The binder covered a patch of the bacterial sulfur reduction protein DsrE made of helices, strands and the loops between them, where hydrophobic side chains lay beside charged ones. It was a 70-residue minibinder that met this surface with its first two helices. All structures and effects on binding described here came from computational prediction, not from experiment.

Target sequence: MKLAVILTKPPYGDVQAAEALRHSLGAVGDEIDLTMVLVDGGVLLSRKGQSQGETGYTNLGETLKDVVDMGGEVFADKTSLKECGLDVDDLIEGVQVVNGYDISERVRDADKTMIF

Starting binder: GRKMINKFVELLFEVGMRIYEQNGKSEQGKQMAIRVIKLLLKHGKKDNDLSDEEEEEILTRTLKEFEKNI

In silico complex, binder last:
């Protein structure tokens, strides 16, 4: 089974990023093929150096690292990164930069899709 | 180009149908499929340098075909 989790919202002041990560971490923990897609403000989740004090929630950046380390694939949208002032060197290791066509192919290939 | 337009229409139609079917062919599933189609096209436009006219054609054709098949 393949699960796609699309995150559109930034990790700051919004529970949707935490919910997206909760589903994603649960999926990799259950050996489900996970694809996370980060678009718009959601790409901020992939930024290095986030701490607990920056979000008001659990350290979401460390949870994303756990998802990657457990074999989940995490994709950040190229133009969304530029709009947020991020380049590839700013991203958590293992996050892959993709374009909108690539994102659409990965969502098409999923057996279930969630959007946050 | 027309080739890129046709590729996007086919791809986004397939996404829409999969999401609709994944959600039991419900009205909520229909609305989620449309939401995801629009989201993916938004980023497809930006990342692949589609014009406003190309974007509108892709969206119109995709949604027309989606509505026809549900």
């Amino acid at each position: 089974m393949k699960l796609a989790v699309i995150l559109t919202k930034p990790p700051y002041g919004d529970v949707q990023a935490a919910e997206a990560l909760r589903h994603s971490l649960g999926a990799v923990g259950d050996e489900i093929d996970l694809t996370m897609v980060l678009v718009d403000g959601g790409v901020l989740l992939s930024r290095k150096g986030q701490s607990q004090g920056e979000t008001g929630y659990t350290n979401l950046g460390e949870t994303l690292k756990d998802v990657v380390d457990m074999g989940g694939e995490v994709f950040a949208d190229k133009t969304s990164l530029k709009e947020c002032g991020l380049d590839v060197d700013d991203l958590i290791e293992g996050v892959q930069v993709v374009n909108g066509y690539d994102i659409s192919e990965r969502v098409r290939d999923a057996d279930k899709t969630m959007i946050f | 180009g027309r080739k890129m337009i046709n590729k996007f229409v086919e791809l986004l139609f397939e996404v829409g149908m999969r999401i609709y079917e994944q959600n039991g062919k419900s009205e909520q599933g229909k609305q989620m499929a449309i939401r995801v189609i629009k989201l993916l096209l938004k980023h497809g436009k930006k990342d692949n340098d589609l014009s406003d006219e190309e974007e509108e054609e892709i969206l119109t054709r995709t949604l027309k075909e989606f509505e026809k098949n549900i």

Each variant was made from the best design so far, initially the starting binder. Edited residues always belong to the binder.

What Arg35 to Gln and His43 to Lys did to predicted binding was weaken it. Both sat in helix 2. Gln35 still rested against target Ile115, while Lys43 traded histidine's hydrogen bonds to target Asp40 and Asp77, and its packing against Val39 and Asp77, for a salt bridge to Asp40. Binder Lys42 lost its own bridge to that aspartate.

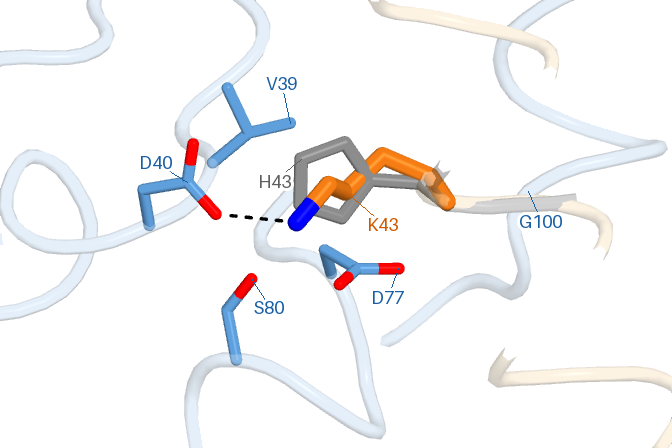
His43 to Lys near target Val39, Asp40 and Asp77, with the old side chain gray, the new one orange and target residues blue. In every panel, a dashed line is a polar contact in that particular model; the text counts only contacts that most of the models share.

The form with Leu40 to Trp and Asp47 to Ser was predicted to grip the target far less tightly, and could not be placed reliably. In helix 2, Leu40 had lain against target Ser104 and Val107, and Asp47 had hydrogen-bonded to Thr79 and Gly100. Tryptophan may have been too bulky, or serine too short.

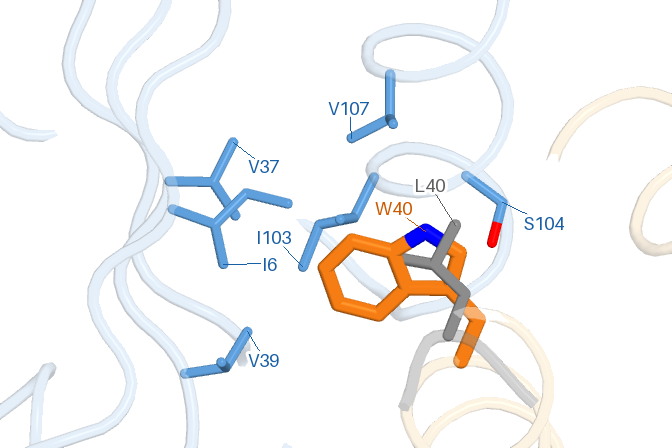
Leu40 to Trp beside target Ile103, Ser104 and Val107.

The variant with Arg35 to Trp, Leu39 to Asn and His43 to Asn was dropped, with much worse computed binding. Its position on the target was uncertain. These edits replaced the side chains facing target Ile115, Thr8, Val39, Asp40 and Asp77 all at once, perhaps removing too much of helix 2's support.

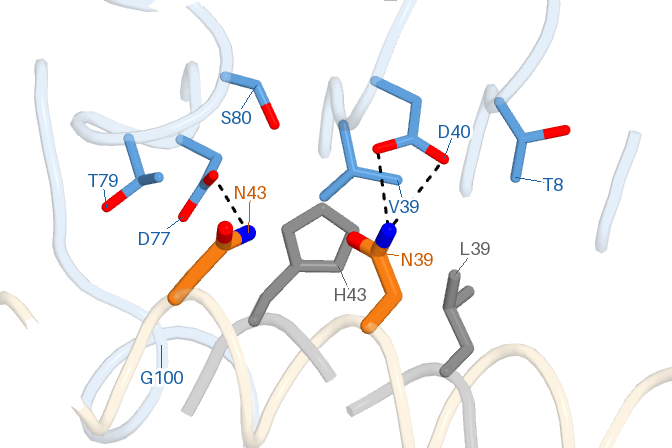
His43 to Asn and Leu39 to Asn near target Thr8, Val39, Asp40 and Asp77.

With Gln22 to Arg and Asp47 to Tyr, the binder was predicted to grip far worse. In helix 1, Arg22 gained a salt bridge to target Asp111 but lost glutamine's hydrogen bonds to the backbone of Ala110 and Thr113. Tyr47 bonded to target Asn99 instead of Thr79 and Gly100. Backbone hydrogen bonds demand precise geometry, which the larger side chains probably disturbed.

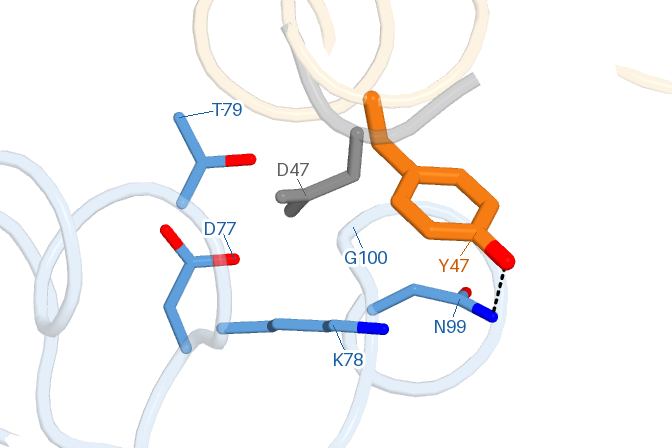
Asp47 to Tyr beside target Thr79, Asn99 and Gly100.

What Arg18 to Asp and Arg35 to Met did to modelled binding was weaken it greatly. Arg18, in helix 1, had bonded to the backbone of target Arg108 and Ala110 and paired with Asp111, whereas Asp18 only grazed Arg108. Met35 kept the contact with target Ile115, so the short acid near Asp111 seemed the likelier cause.

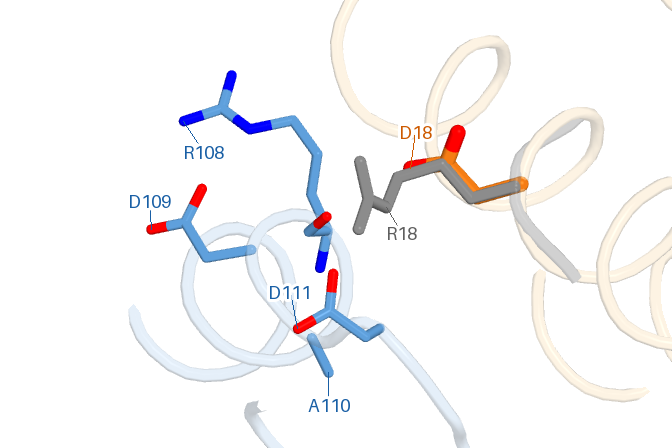
Arg18 to Asp near target Arg108, Ala110 and Asp111.

The form with Arg18 to Tyr and Asp47 to Glu was expected to hold the target far less tightly. No dependable arrangement emerged. Tyrosine could not retain the salt bridge to target Asp111, and glutamate's extra carbon may have misaligned the bonds to Thr79 and Gly100.

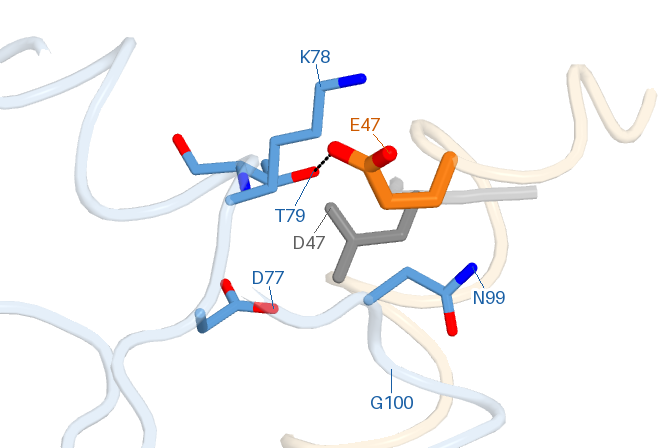
Asp47 to Glu near target Asp77, Thr79 and Gly100.

The variant with Lys7 to Glu and Arg18 to Asn was predicted to bind better, and became the best design so far. Glu7, in helix 1, lay against target Tyr101 as lysine had. Asn18 kept the hydrogen bond to the backbone of target Arg108 but gave up Ala110 and Asp111. These contacts did not explain the gain.

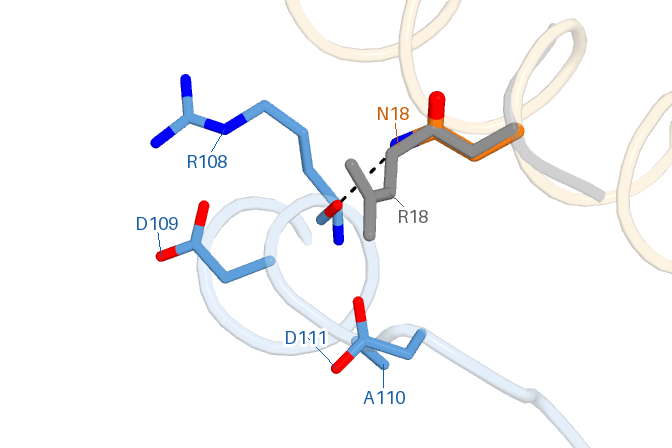
Arg18 to Asn beside target Arg108, Ala110 and Asp111.

With Val15 to Ile, His43 to Lys and Glu65 to Lys, the computed grip was far worse. Ile15, in helix 1, exchanged target Val107 for Ser104, Lys43 formed salt bridges to target Asp40 and Asp77, and position 65, in helix 3, made no lasting contact. Binder Glu14 lost its bridge to target Arg108, and binder Asp47 its bond to the backbone of target Thr79, losses that may have outweighed the new charge pairs.

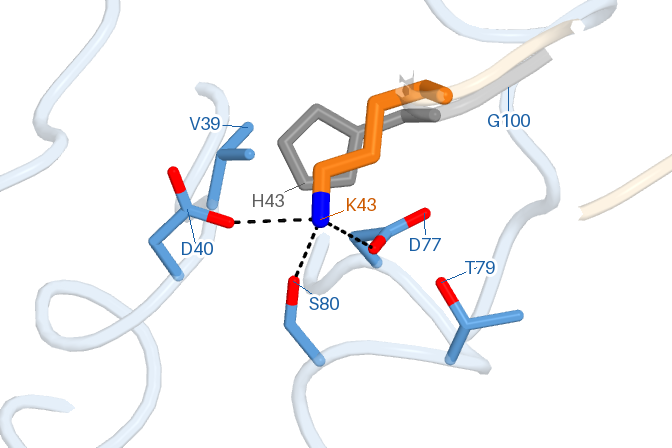
His43 to Lys among target Asp40, Asp77 and Ser80.

The predicted effect of Leu11 to Ser, Gln22 to Glu and Asn48 to Ile was to weaken binding sharply. Leu11, in helix 1, had nestled among target Tyr101, Ser104, Glu105 and Arg108, but serine reached only Arg108, plausibly a costly loss. Glu22 bonded to the target backbone at Lys112 and Thr113, letting go of Ala110 and Asp111. Binder position 48 remained peripheral.

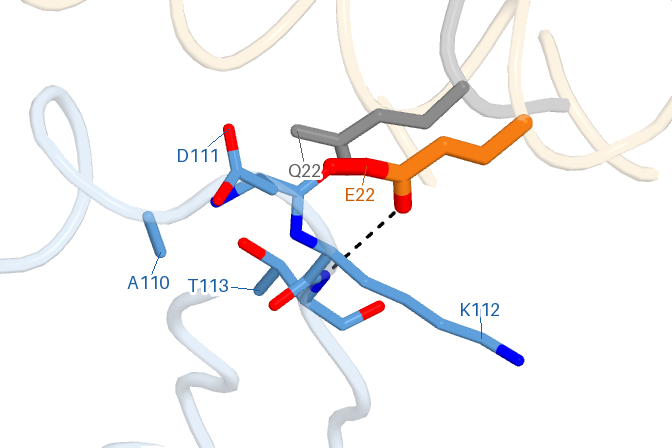
Gln22 to Glu beside target Ala110, Asp111, Lys112 and Thr113.

The form with Phe8 to Met, Asn18 to Asp and Met32 to Ser gripped far less tightly in the prediction, which left its placement unresolved. Phe8 in helix 1 had touched target Tyr101, and Met32 in helix 2 had covered Thr113 and Met114. Reduced hydrophobic packing, the acid at binder position 18, or both could have been responsible.

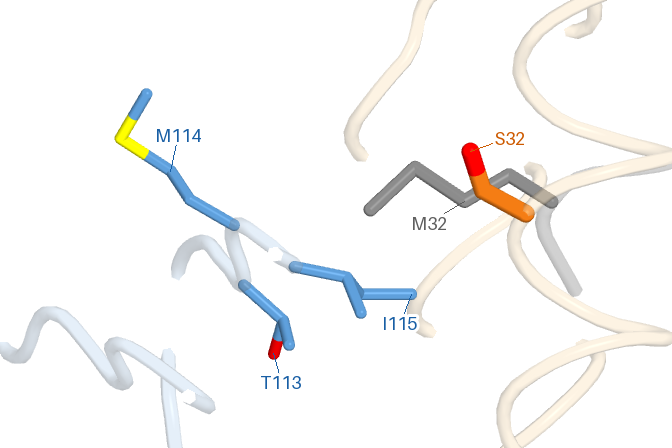
Met32 to Ser near target Thr113, Met114 and Ile115.

The variant with Glu14 to Lys and Asp47 to Glu was discarded for much worse predicted binding. Lys14, in helix 1, put a like charge where there had been a salt bridge to target Arg108. Glu47 kept a hydrogen bond to target Thr79 and stayed near the negative Asp77, but lost the backbone bonds to Thr79 and Gly100. Either edit could have hurt.

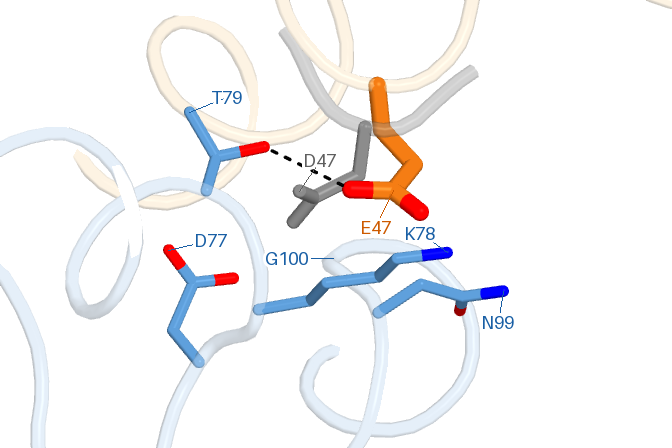
Asp47 to Glu beside target Asp77, Thr79, Asn99 and Gly100.

With Leu11 to Glu and Asp47 to Glu, the binder was expected to grip far worse. Its new contacts could not be read with confidence. Burying a charge is costly, so glutamate probably suited leucine's place against target Tyr101 and Glu105 poorly, though the longer acid at binder position 47 may also have contributed.

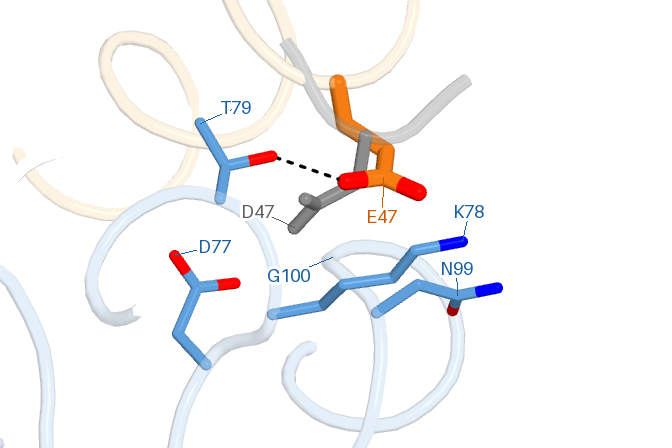
Asp47 to Glu with target Thr79, Asn99 and Gly100.

What Val15 to Met and Asn18 to Glu did to computed binding was weaken it severely, leaving no trustworthy placement. Methionine may have crowded valine's space against target Val107 and Arg108, while glutamate may have been repelled by target Asp111.

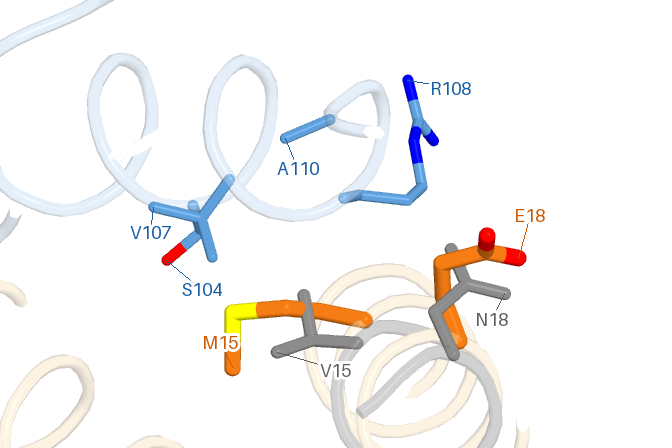
Val15 to Met and Asn18 to Glu near target Val107, Arg108 and Ala110.

The form with Ser26 to Thr and Met32 to Gln was predicted to grip less tightly. Position 26, in a loop, had no consistent target contact before or after. Gln32 lost methionine's packing against target Thr113 and Met114 and merely brushed Ile115, suggesting that this strand preferred a hydrophobic partner. Binder Leu39 also parted from target Val39.

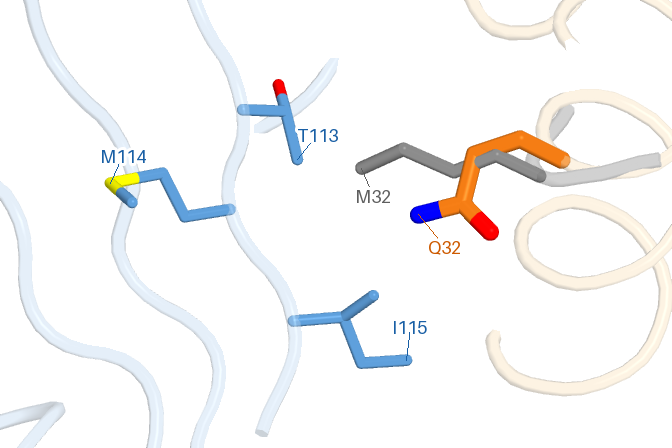
Met32 to Gln beside target Thr113, Met114 and Ile115.

The variant with Arg35 to Met and Lys42 to Arg was set aside, as its modelled binding was worse. These helix 2 positions kept their respective contacts with target Ile115 and Asp40. The cost may have been indirect, since binder Leu39 and His43 no longer rested against target Thr8 and Asp77, respectively.

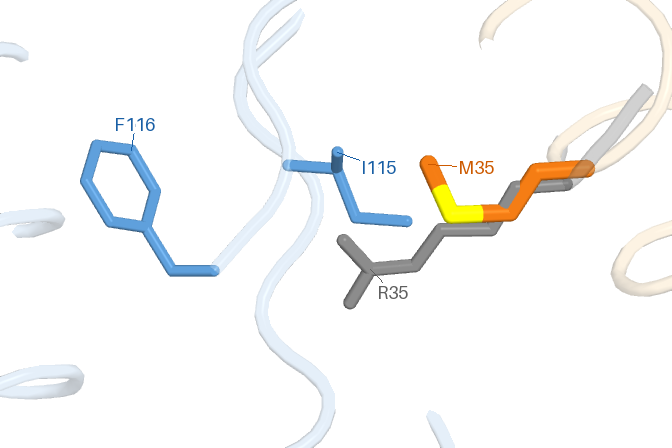
Arg35 to Met near target Ile115 and Phe116.

With Ile19 to Val and Leu40 to Lys, the predicted grip was far worse, and the binder found no clear seat. Valine shortened the helix 1 side chain that had touched target Thr113. Lysine brought a charge to where leucine had met target Ser104 and Val107, probably an unfavorable setting for it.

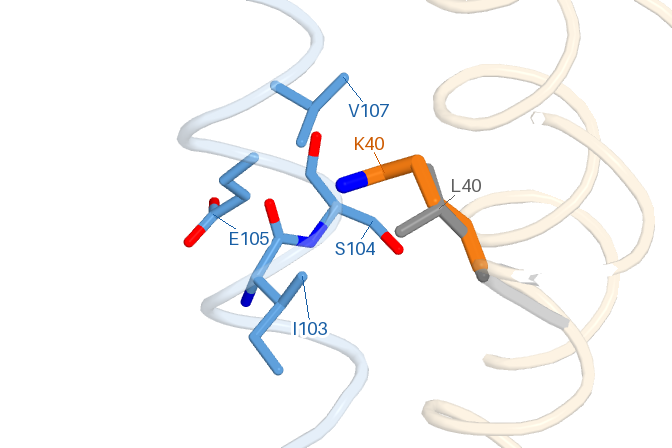
Leu40 to Lys, laid onto the earlier design's pose, near target Ser104 and Val107.

What Asn18 to Arg, Gln28 to Glu and Gly44 to Leu did to predicted binding was strengthen it, making this the best design so far. Arg18 regained the salt bridge to target Asp111 and bonded to the backbone of Asp109 and Ala110. In helix 2, Glu28 made no stable contact, while Leu44 settled against target Gly100 and Tyr101, where glycine had hardly reached. Filling that space plausibly helped, although no variant isolated it.

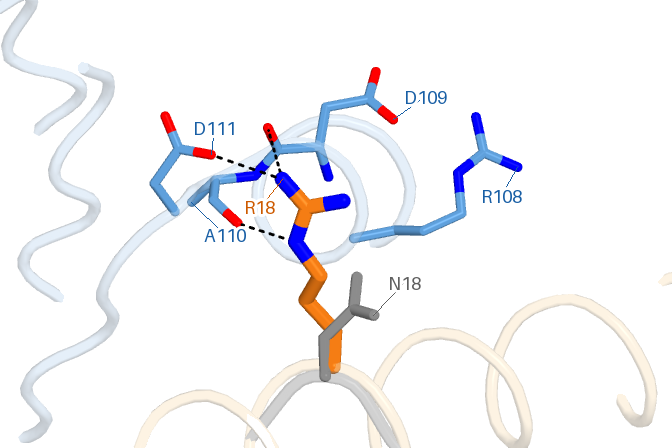
Asn18 to Arg beside target Asp109, Ala110 and Asp111.

The form with Arg18 to Ile and Val36 to Ile was computed to grip about as tightly, and was not carried forward. Ile18 only skimmed target Val107, Arg108 and Ala110, while Ile36, in helix 2, met target Ile115 as valine had. Arginine's polar contacts thus seemed dispensable, unless Ile36 made up for them.

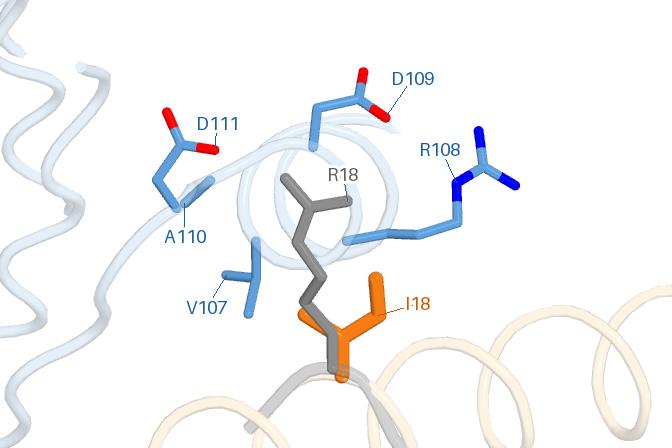
Arg18 to Ile near target Val107, Arg108 and Ala110.

The variant with Arg18 to Asn and His43 to Lys was kept, being predicted to bind better. Asn18 gave up the salt bridge and bonded to the backbone of target Arg108 and Ala110. Lys43 replaced histidine's hydrogen bonds with a bridge to target Asp40, which binder Lys42 relinquished, and binder Leu40 gained contact with target Ile103. Lys43 had earlier appeared in variants that fared worse, so its companion edits or the surrounding design probably mattered.

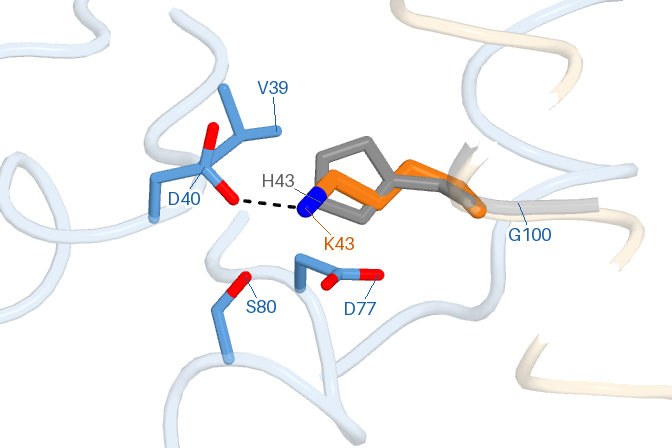
His43 to Lys near target Val39, Asp40 and Asp77.

That variant was the best overall, with a confidently modelled interface and far better predicted binding than the start. It carried Lys7 to Glu, Arg18 to Asn, Gln28 to Glu, His43 to Lys and Gly44 to Leu.

Final binder: GRKMINEFVELLFEVGMNIYEQNGKSEEGKQMAIRVIKLLLKKLKKDNDLSDEEEEEILTRTLKEFEKNI

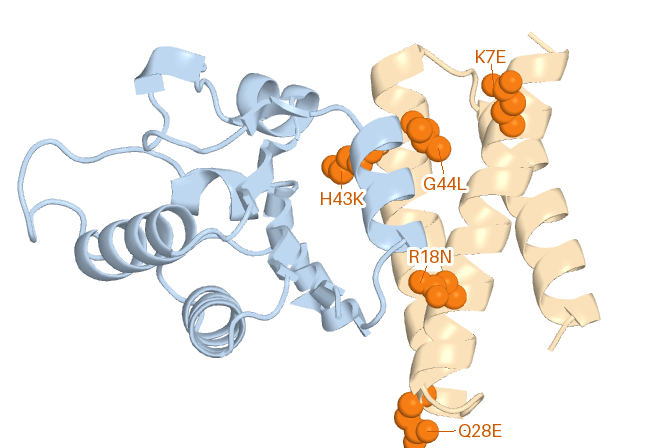
The final complex, with the target pale blue, the binder pale orange and side chains that differ from the start as orange spheres.

Against this target, the predictions favored a hydrophobic middle with polar contacts at either end. Binder Phe8, Leu11, Val15, Leu40 and Leu44 covered the target helix from Gly100 to Arg108, while binder Ile19, Met32 and Leu39 lay on the strands. At one end, the neutral amides of binder Asn18 and Gln22 bonded to the target backbone, and at the other, the short binder Asp47 bonded to target Thr79 and Gly100. Binder Glu14, Lys43 and Lys46 supplied opposite charges for target Arg108, Asp40 and Glu83, respectively.

The predictions disfavored variants with polar replacements at binder positions 11, 32 or 39, tryptophan or lysine at 40, larger side chains at 15, an acid at 18, lysine at 14, or any tested replacement of Gln22, Arg35 or Asp47. Because edits always came in groups, each of these single-position preferences remained an inference.